# Shaping a minibinder to a chemoreceptor zinc-binding domain

The surface this binder covers is mostly helical, with alanine, valine and leucine side chains interspersed with polar and charged ones. It belongs to a chemoreceptor zinc-binding domain-containing protein from Thiomonas. All structures and outcomes here are computed, not measured.

The target: MDLQDVIEDHQQWSARLRRCGLGDLGERLDAETACHPNRCALGQWLNRHRPLAAVHAQDLDRLLQEHADFHAKAAVVVALIQAGAAESALQSVQHGDFAQISQRLLRHLTALRDALAGSNSSD

The starting binder, 65 residues in three helices: SPRLTEEQTDAAVEAALRVFIASFPDLSPEEIERRLDRFLRSFPGADTIEDLDRIVSRFLERLAQ

The two are predicted to dock like this:
Amino acid sequence: MDLQDVIEDHQQWSARLRRCGLGDLGERLDAETACHPNRCALGQWLNRHRPLAAVHAQDLDRLLQEHADFHAKAAVVVALIQAGAAESALQSVQHGDFAQISQRLLRHLTALRDALAGSNSSD
Amino acid sequence: SPRLTEEQTDAAVEAALRVFIASFPDLSPEEIERRLDRFLRSFPGADTIEDLDRIVSRFLERLAQ
């Protein structure tokens, strides 16, 4: 699974949670899906690419942190929906904490993809 | 907007901490604490850092029971 596949998986994950926050009855999240960082494509990619730390250490450290932040904030959204605080969950997925970490992580994943593509083109 | 009840806040904090810790199964507790501190300090309006510390402490007390 390359980094472009990881970016697409992240976008699908974010979209799924956003639909749940909008009250889409056809979309259900279980806590196991939201709460398994090691099952997501980004988590698996980070585990395989820990050797990049020698060259891209700050980028990798930032992604490790933001990946954890992303899942923790997704778990907040799920917990708020389950506790009857749907308006707060909706705010988070549209404009708040989840929306912000989702966008930040996407930007940093895209930047790393581009940096690795440029590195690969050099002798 | 309506404030969350204490119960809703506790549920959200517990969910966040559980998932955050699960993201780092191979890190030492010290390393997890450093990353958790960065997570907590990343919230907008961190002027109420004392409130976050109280919430986390309450969560940890509940886990100890």

Each variant is built on, and compared with, the best design so far, called the template. Replacements are always in the binder.

## 1. V19L + S23V

Following V19L + S23V, the binder is predicted to bind much more weakly. In the template's first helix, V19 nestles among target C35, P37, H71, A72 and A75, while S23 rests against target P37 and A68. The variant finds no reliable binding position. Both replacements add bulk, so crowding is plausible, though either could be responsible.

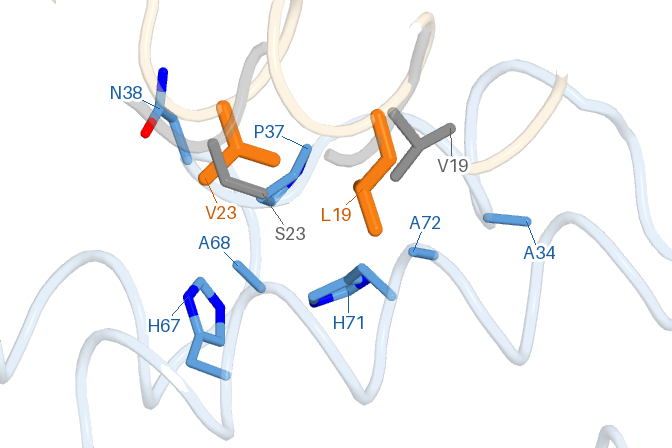
V19L + S23V overlaid on the template's pose near target P37, A68, H71 and A72, with old side chains gray, new ones orange and target residues blue. Each close-up shows one of several predicted models, with close polar atoms joined by dashes; a bond that most other predictions lack is treated as absent in the text.

## 2. R18L + F39L

Predicted affinity following R18L + F39L is higher. Position 18, in helix 1, makes no consistent contact as either residue. In helix 2, F39 lies against target D69, A72 and K73, and the smaller leucine keeps the last two. Binder A22 also gains contact with target P37. Losing the ring may let the helices settle closer, but the two effects cannot be separated. This variant becomes the template.

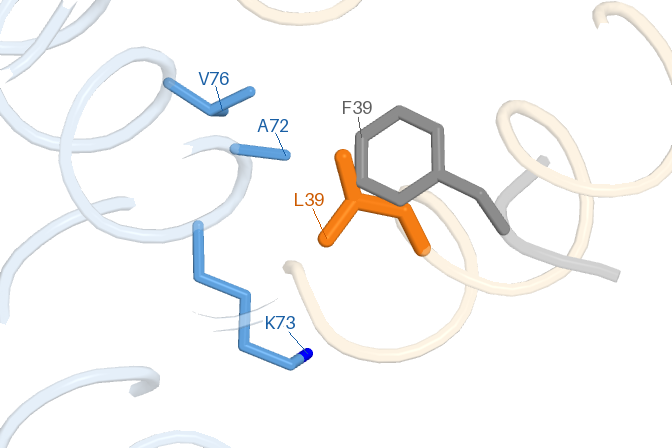
F39L beside target A72, K73 and V76, with the old binder overlaid on the new pose.

## 3. I49E + D53E

Set against the template, I49E + D53E is at a large disadvantage in predicted binding. Neither helix 3 residue touches the target consistently in this template, yet the variant has no dependable pose. The contacts do not explain this, although trading a hydrophobic isoleucine for a charge might disturb the binder's own packing.

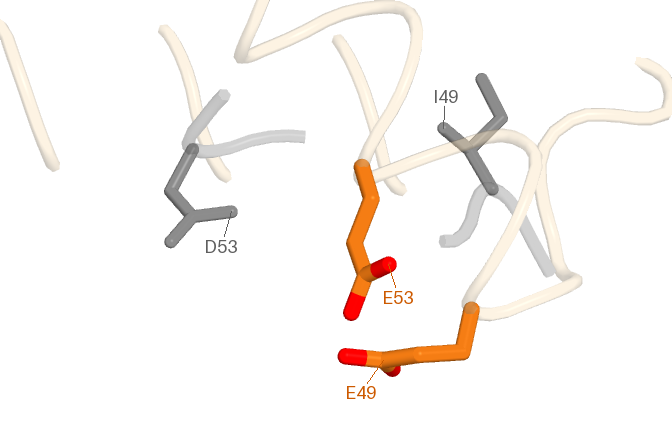
I49E + D53E overlaid on the template's pose, with no target residue near enough to draw.

## 4. Q8Y + L39I

In the Q8Y + L39I variant, the modelled interaction is greatly weakened. Binder Q8, in helix 1, hydrogen-bonds to the backbone of target A83 and touches A83 and A85. Binder L39 meets target A72 and K73. After the replacements, no convincing pose remains. A rigid tyrosine may be unable to reproduce glutamine's hydrogen bond, but the differently branched isoleucine could also contribute.

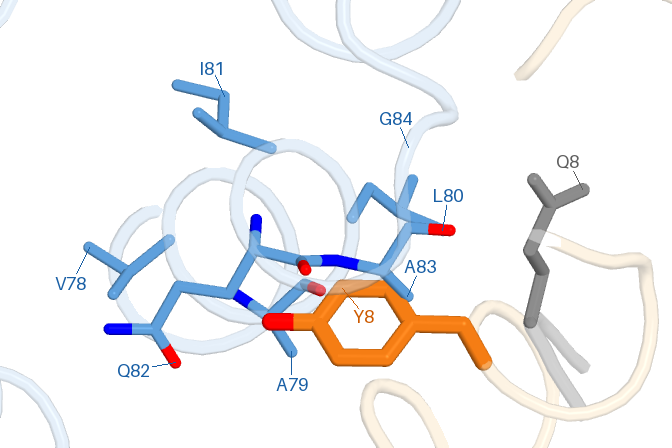
Q8Y overlaid on the template's pose near target A79, L80, A83 and G84.

## 5. L39G + P44Y

L39G + P44Y retains about the template's predicted affinity. Glycine gives up the packing on target A72 and K73, and loop position 44 loses its backbone hydrogen bond to target S88. Binder F24 also leaves target A68. New contacts, from binder L52 to target L80 and binder A64 to target Q65, may compensate. The side chain at 39 looks dispensable here, and the template stays.

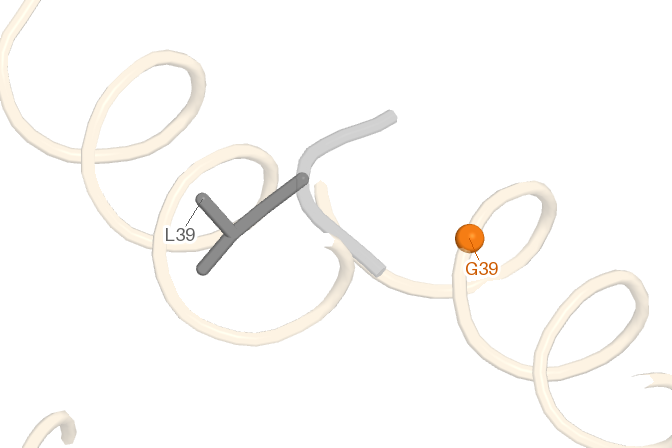
L39G with the old binder overlaid on the new pose and no target residue in drawing range.

## 6. A15V + R38A

With A15V + R38A, the binder is expected to bind far more weakly. Binder A15, in helix 1, sits against target A75, which valine only grazes. In helix 2, R38 has no steady contact and alanine just brushes target Q65. The binder shifts, and its Q8 loses the hydrogen bond to target A83. Valine may prop apart a close approach between helices, though it is not tested alone.

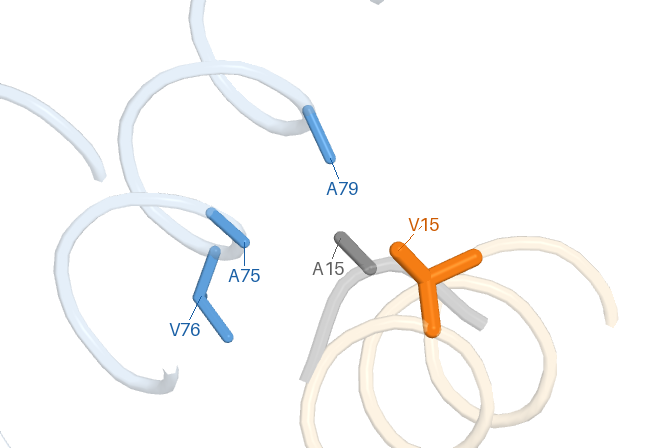
A15V beside target A75, V76 and A79.

## 7. L4R + F20V

Computed affinity following L4R + F20V is much lower. Binder L4, in the opening loop, packs against target L80, and F20, in helix 1, against target A72. The variant cannot be placed with confidence. One replacement brings charge to a nonpolar contact and the other shrinks a hydrophobic side chain, so either could be costly.

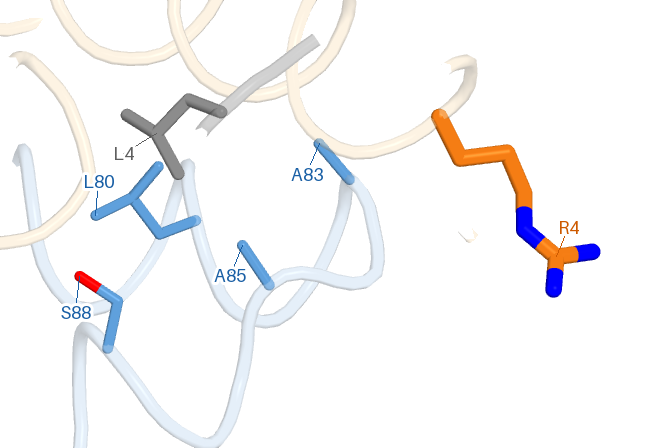
L4R overlaid on the template's pose near target L80, A83, A85 and S88.

## 8. S23G + R35A

Between S23G + R35A and the template, predicted binding favors the template by a wide margin. Binder S23 now only skims target P37 and A68, while R35, in helix 2, hydrogen-bonds to target Q65. The variant has no well-defined pose. Alanine cannot make that bond, and glycine may loosen the end of helix 1.

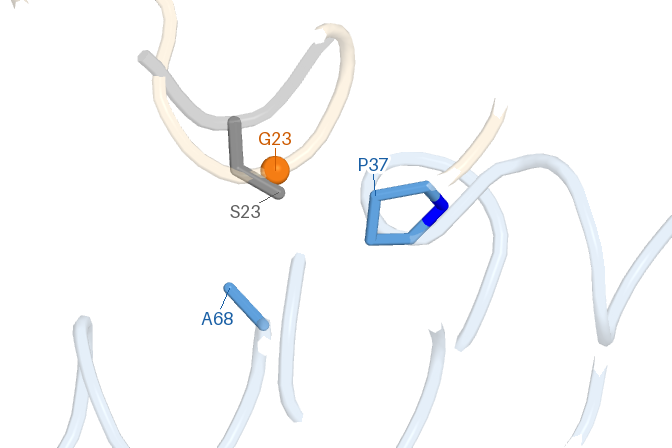
S23G overlaid on the template's pose beside target P37 and A68.

## 9. R35N + L39K

In the R35N + L39K variant, the predicted interaction is roughly preserved. Both helix 2 positions disengage, giving up the hydrogen bond to target Q65 and the packing on target A72 and K73. Binder S1 gains a hydrogen bond to target Q91. Neither lost contact appears essential, which weakens the case that the missing bond explains variant 8. The template is kept.

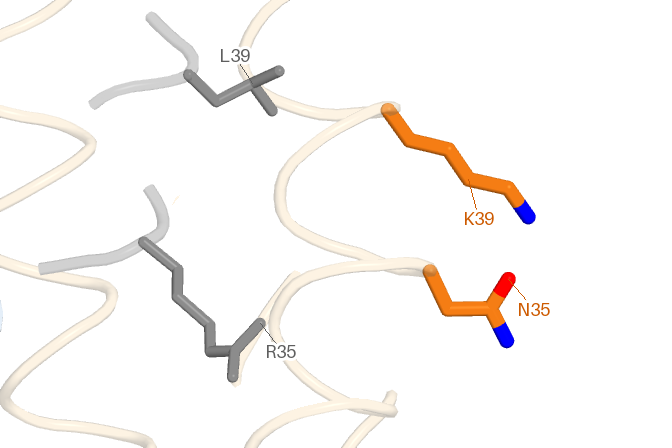
R35N + L39K with the old binder overlaid on the new pose and no target residue close enough to show.

## 10. L4V + A11V

L4V + A11V sharply diminishes predicted affinity. Valine at 4 still reaches target L80 and adds A85, while position 11, in helix 1, loses its faint touch on target A79 and A83. The pose shifts: despite new contacts with target A68 and A72, binder A15 leaves target A75, V19 leaves A72 and A22 leaves P37. Keeping a local contact seems insufficient when the helix loses its seating.

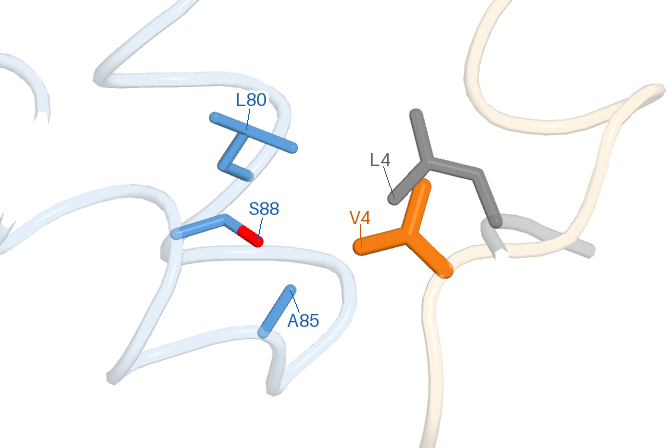
L4V beside target L80, A85 and S88.

## 11. R35Q + P44Y

Following R35Q + P44Y, modelled binding is much weaker. The hydrogen bonds from binder R35 to target Q65 and from the backbone at 44 to target S88 both disappear. Each loss is tolerated in an earlier variant, where new contacts form elsewhere. None form here, which may matter, but the contacts leave the size of the drop unexplained.

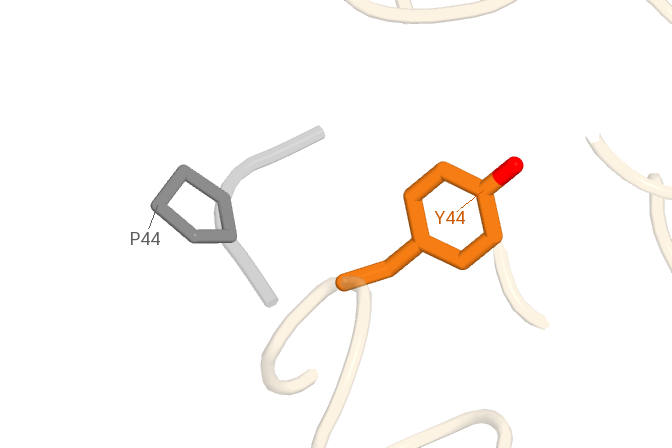
P44Y with the old binder overlaid on the new pose and no target residue nearby to draw.

## 12. Q8D + V19N

Expected affinity following Q8D + V19N is far lower, and the model settles on no reliable pose. Aspartate is shorter than glutamine and normally cannot donate a hydrogen bond, so it is a poor partner for the backbone of target A83. Asparagine puts a polar amide where valine packs against target C35, P37, H71 and A72. Either mismatch could account for the result.

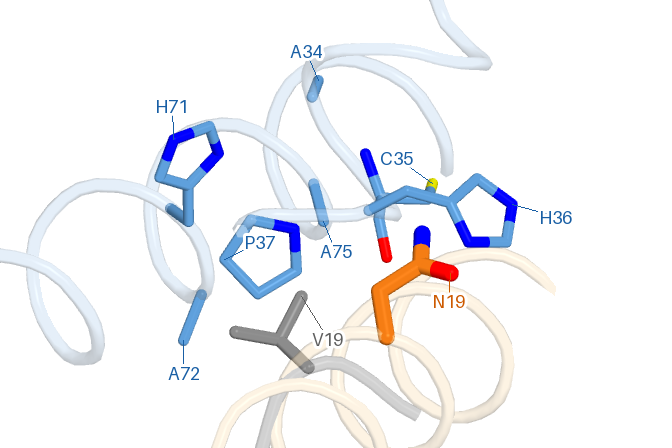
V19N overlaid on the template's pose among target C35, P37, H71 and A72.

## 13. A12V + R58E

Against the template, A12V + R58E has a large advantage in predicted binding. Position 12, in helix 1, touches target V76 and L80 before and after, and valine plausibly fills that hydrophobic space more fully. Position 58, in helix 3, has no steady contact either way, but its charge reversal could act indirectly, so the credit stays with the pair.

The gain comes even though binder V19, F20 and F24 lose contact with target P37, A72 and A68, respectively. This variant becomes the template.

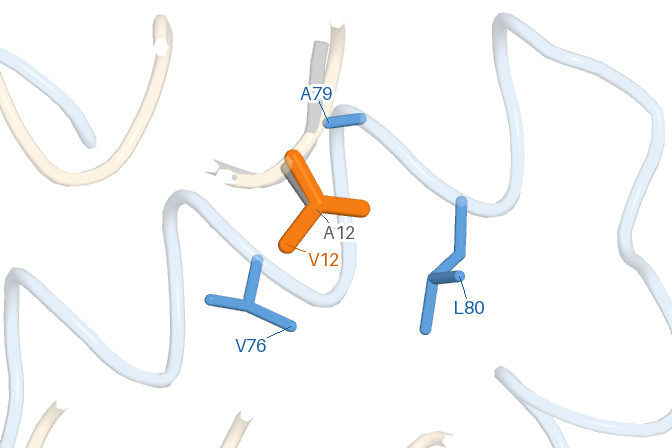
A12V beside target V76, A79 and L80.

## 14. Q8Y + L18V

In the Q8Y + L18V variant, the computed interaction is severely weakened. In this template, binder L18 packs against target C35, and Q8 still hydrogen-bonds to target A83. The variant has no trustworthy pose. The shorter valine may fall short of the cysteine, but a second collapse involving Q8Y casts suspicion on the tyrosine.

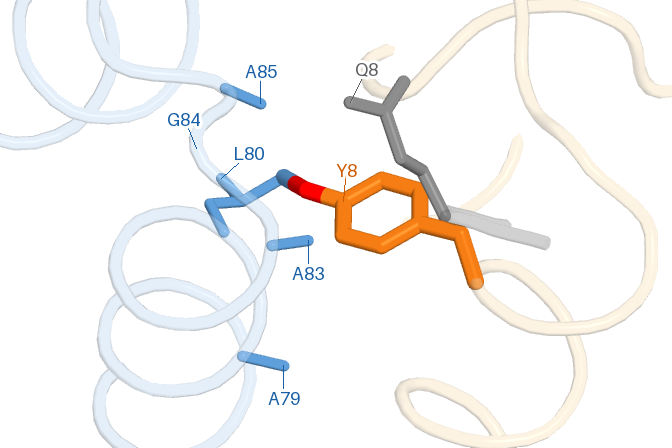
Q8Y beside target A79, L80, A83 and A85.

## 15. P2E + L60W

P2E + L60W lowers predicted affinity. In the opening loop, P2 rests on target E87. Glutamate adds packing on target A85 and hydrogen bonds to target S88, but brings negative charge close to E87. In helix 3, tryptophan keeps leucine's contacts with target A68 and D69, reaches A72 and hydrogen-bonds to D69. Charge repulsion or the bulky ring may outweigh these added contacts.

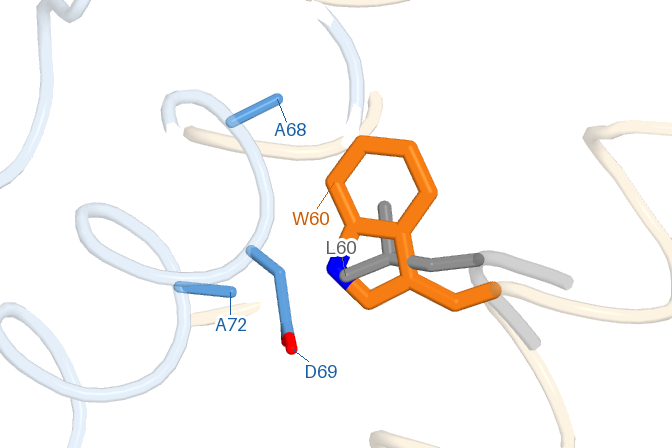
L60W beside target A68, D69 and A72.

## 16. L4N + V19F

Following L4N + V19F, the binder is predicted to bind far more weakly, with no credible pose. Asparagine is a polar substitute for the leucine on target L80. Phenylalanine needs much more room than valine occupies among target C35, H71 and A72. Both resemble earlier unfavorable changes at these positions.

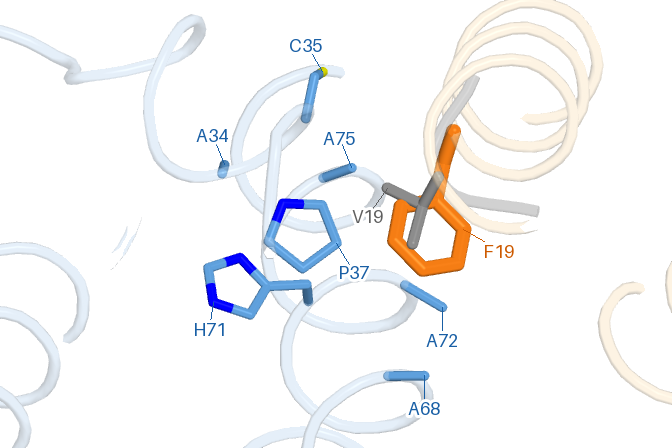
V19F among target C35, P37, H71 and A72.

## What this target wants

The best design is variant 13, which carries A12V + R18L + F39L + R58E. It has a confidently modelled interface and is predicted to bind far better than the starting binder.

Its sequence: SPRLTEEQTDAVVEAALLVFIASFPDLSPEEIERRLDRLLRSFPGADTIEDLDRIVSEFLERLAQ

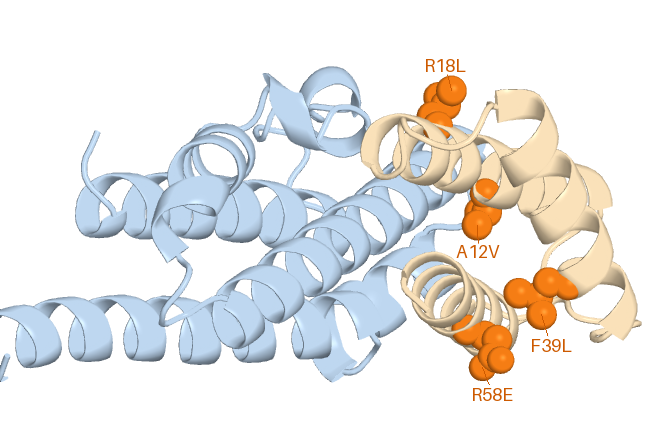
The final complex, with the target pale blue, the binder pale orange and side chains changed from the start as orange spheres.

The predictions favor a close, largely nonpolar fit along helix 1 and the loop before it. That means leucine at 4 on target L80, valine at 12 on V76 and L80, a small alanine at 15 on A75, leucine at 18 on C35, and valine at 19 among C35, H71 and A72. Glutamine at 8 and the backbone of binder A22 add hydrogen bonds to target A83 and N38, respectively.

Helix 3 supplies the rest of the final model's main contacts. Binder I49 meets target L80 and S88, D53, V56 and S57 gather around target K73, and L60 covers target A68 and D69. Helix 2 makes no steady contact, and position 39 tolerates very different side chains.

The predictions disfavor larger or polar residues at 19, extra bulk at 15, replacing L4 or Q8, and possibly negative charge beside target E87. Because every replacement comes with a partner, these preferences are inferences, best supported at positions 4, 8 and 19, where every variant tried fares far worse.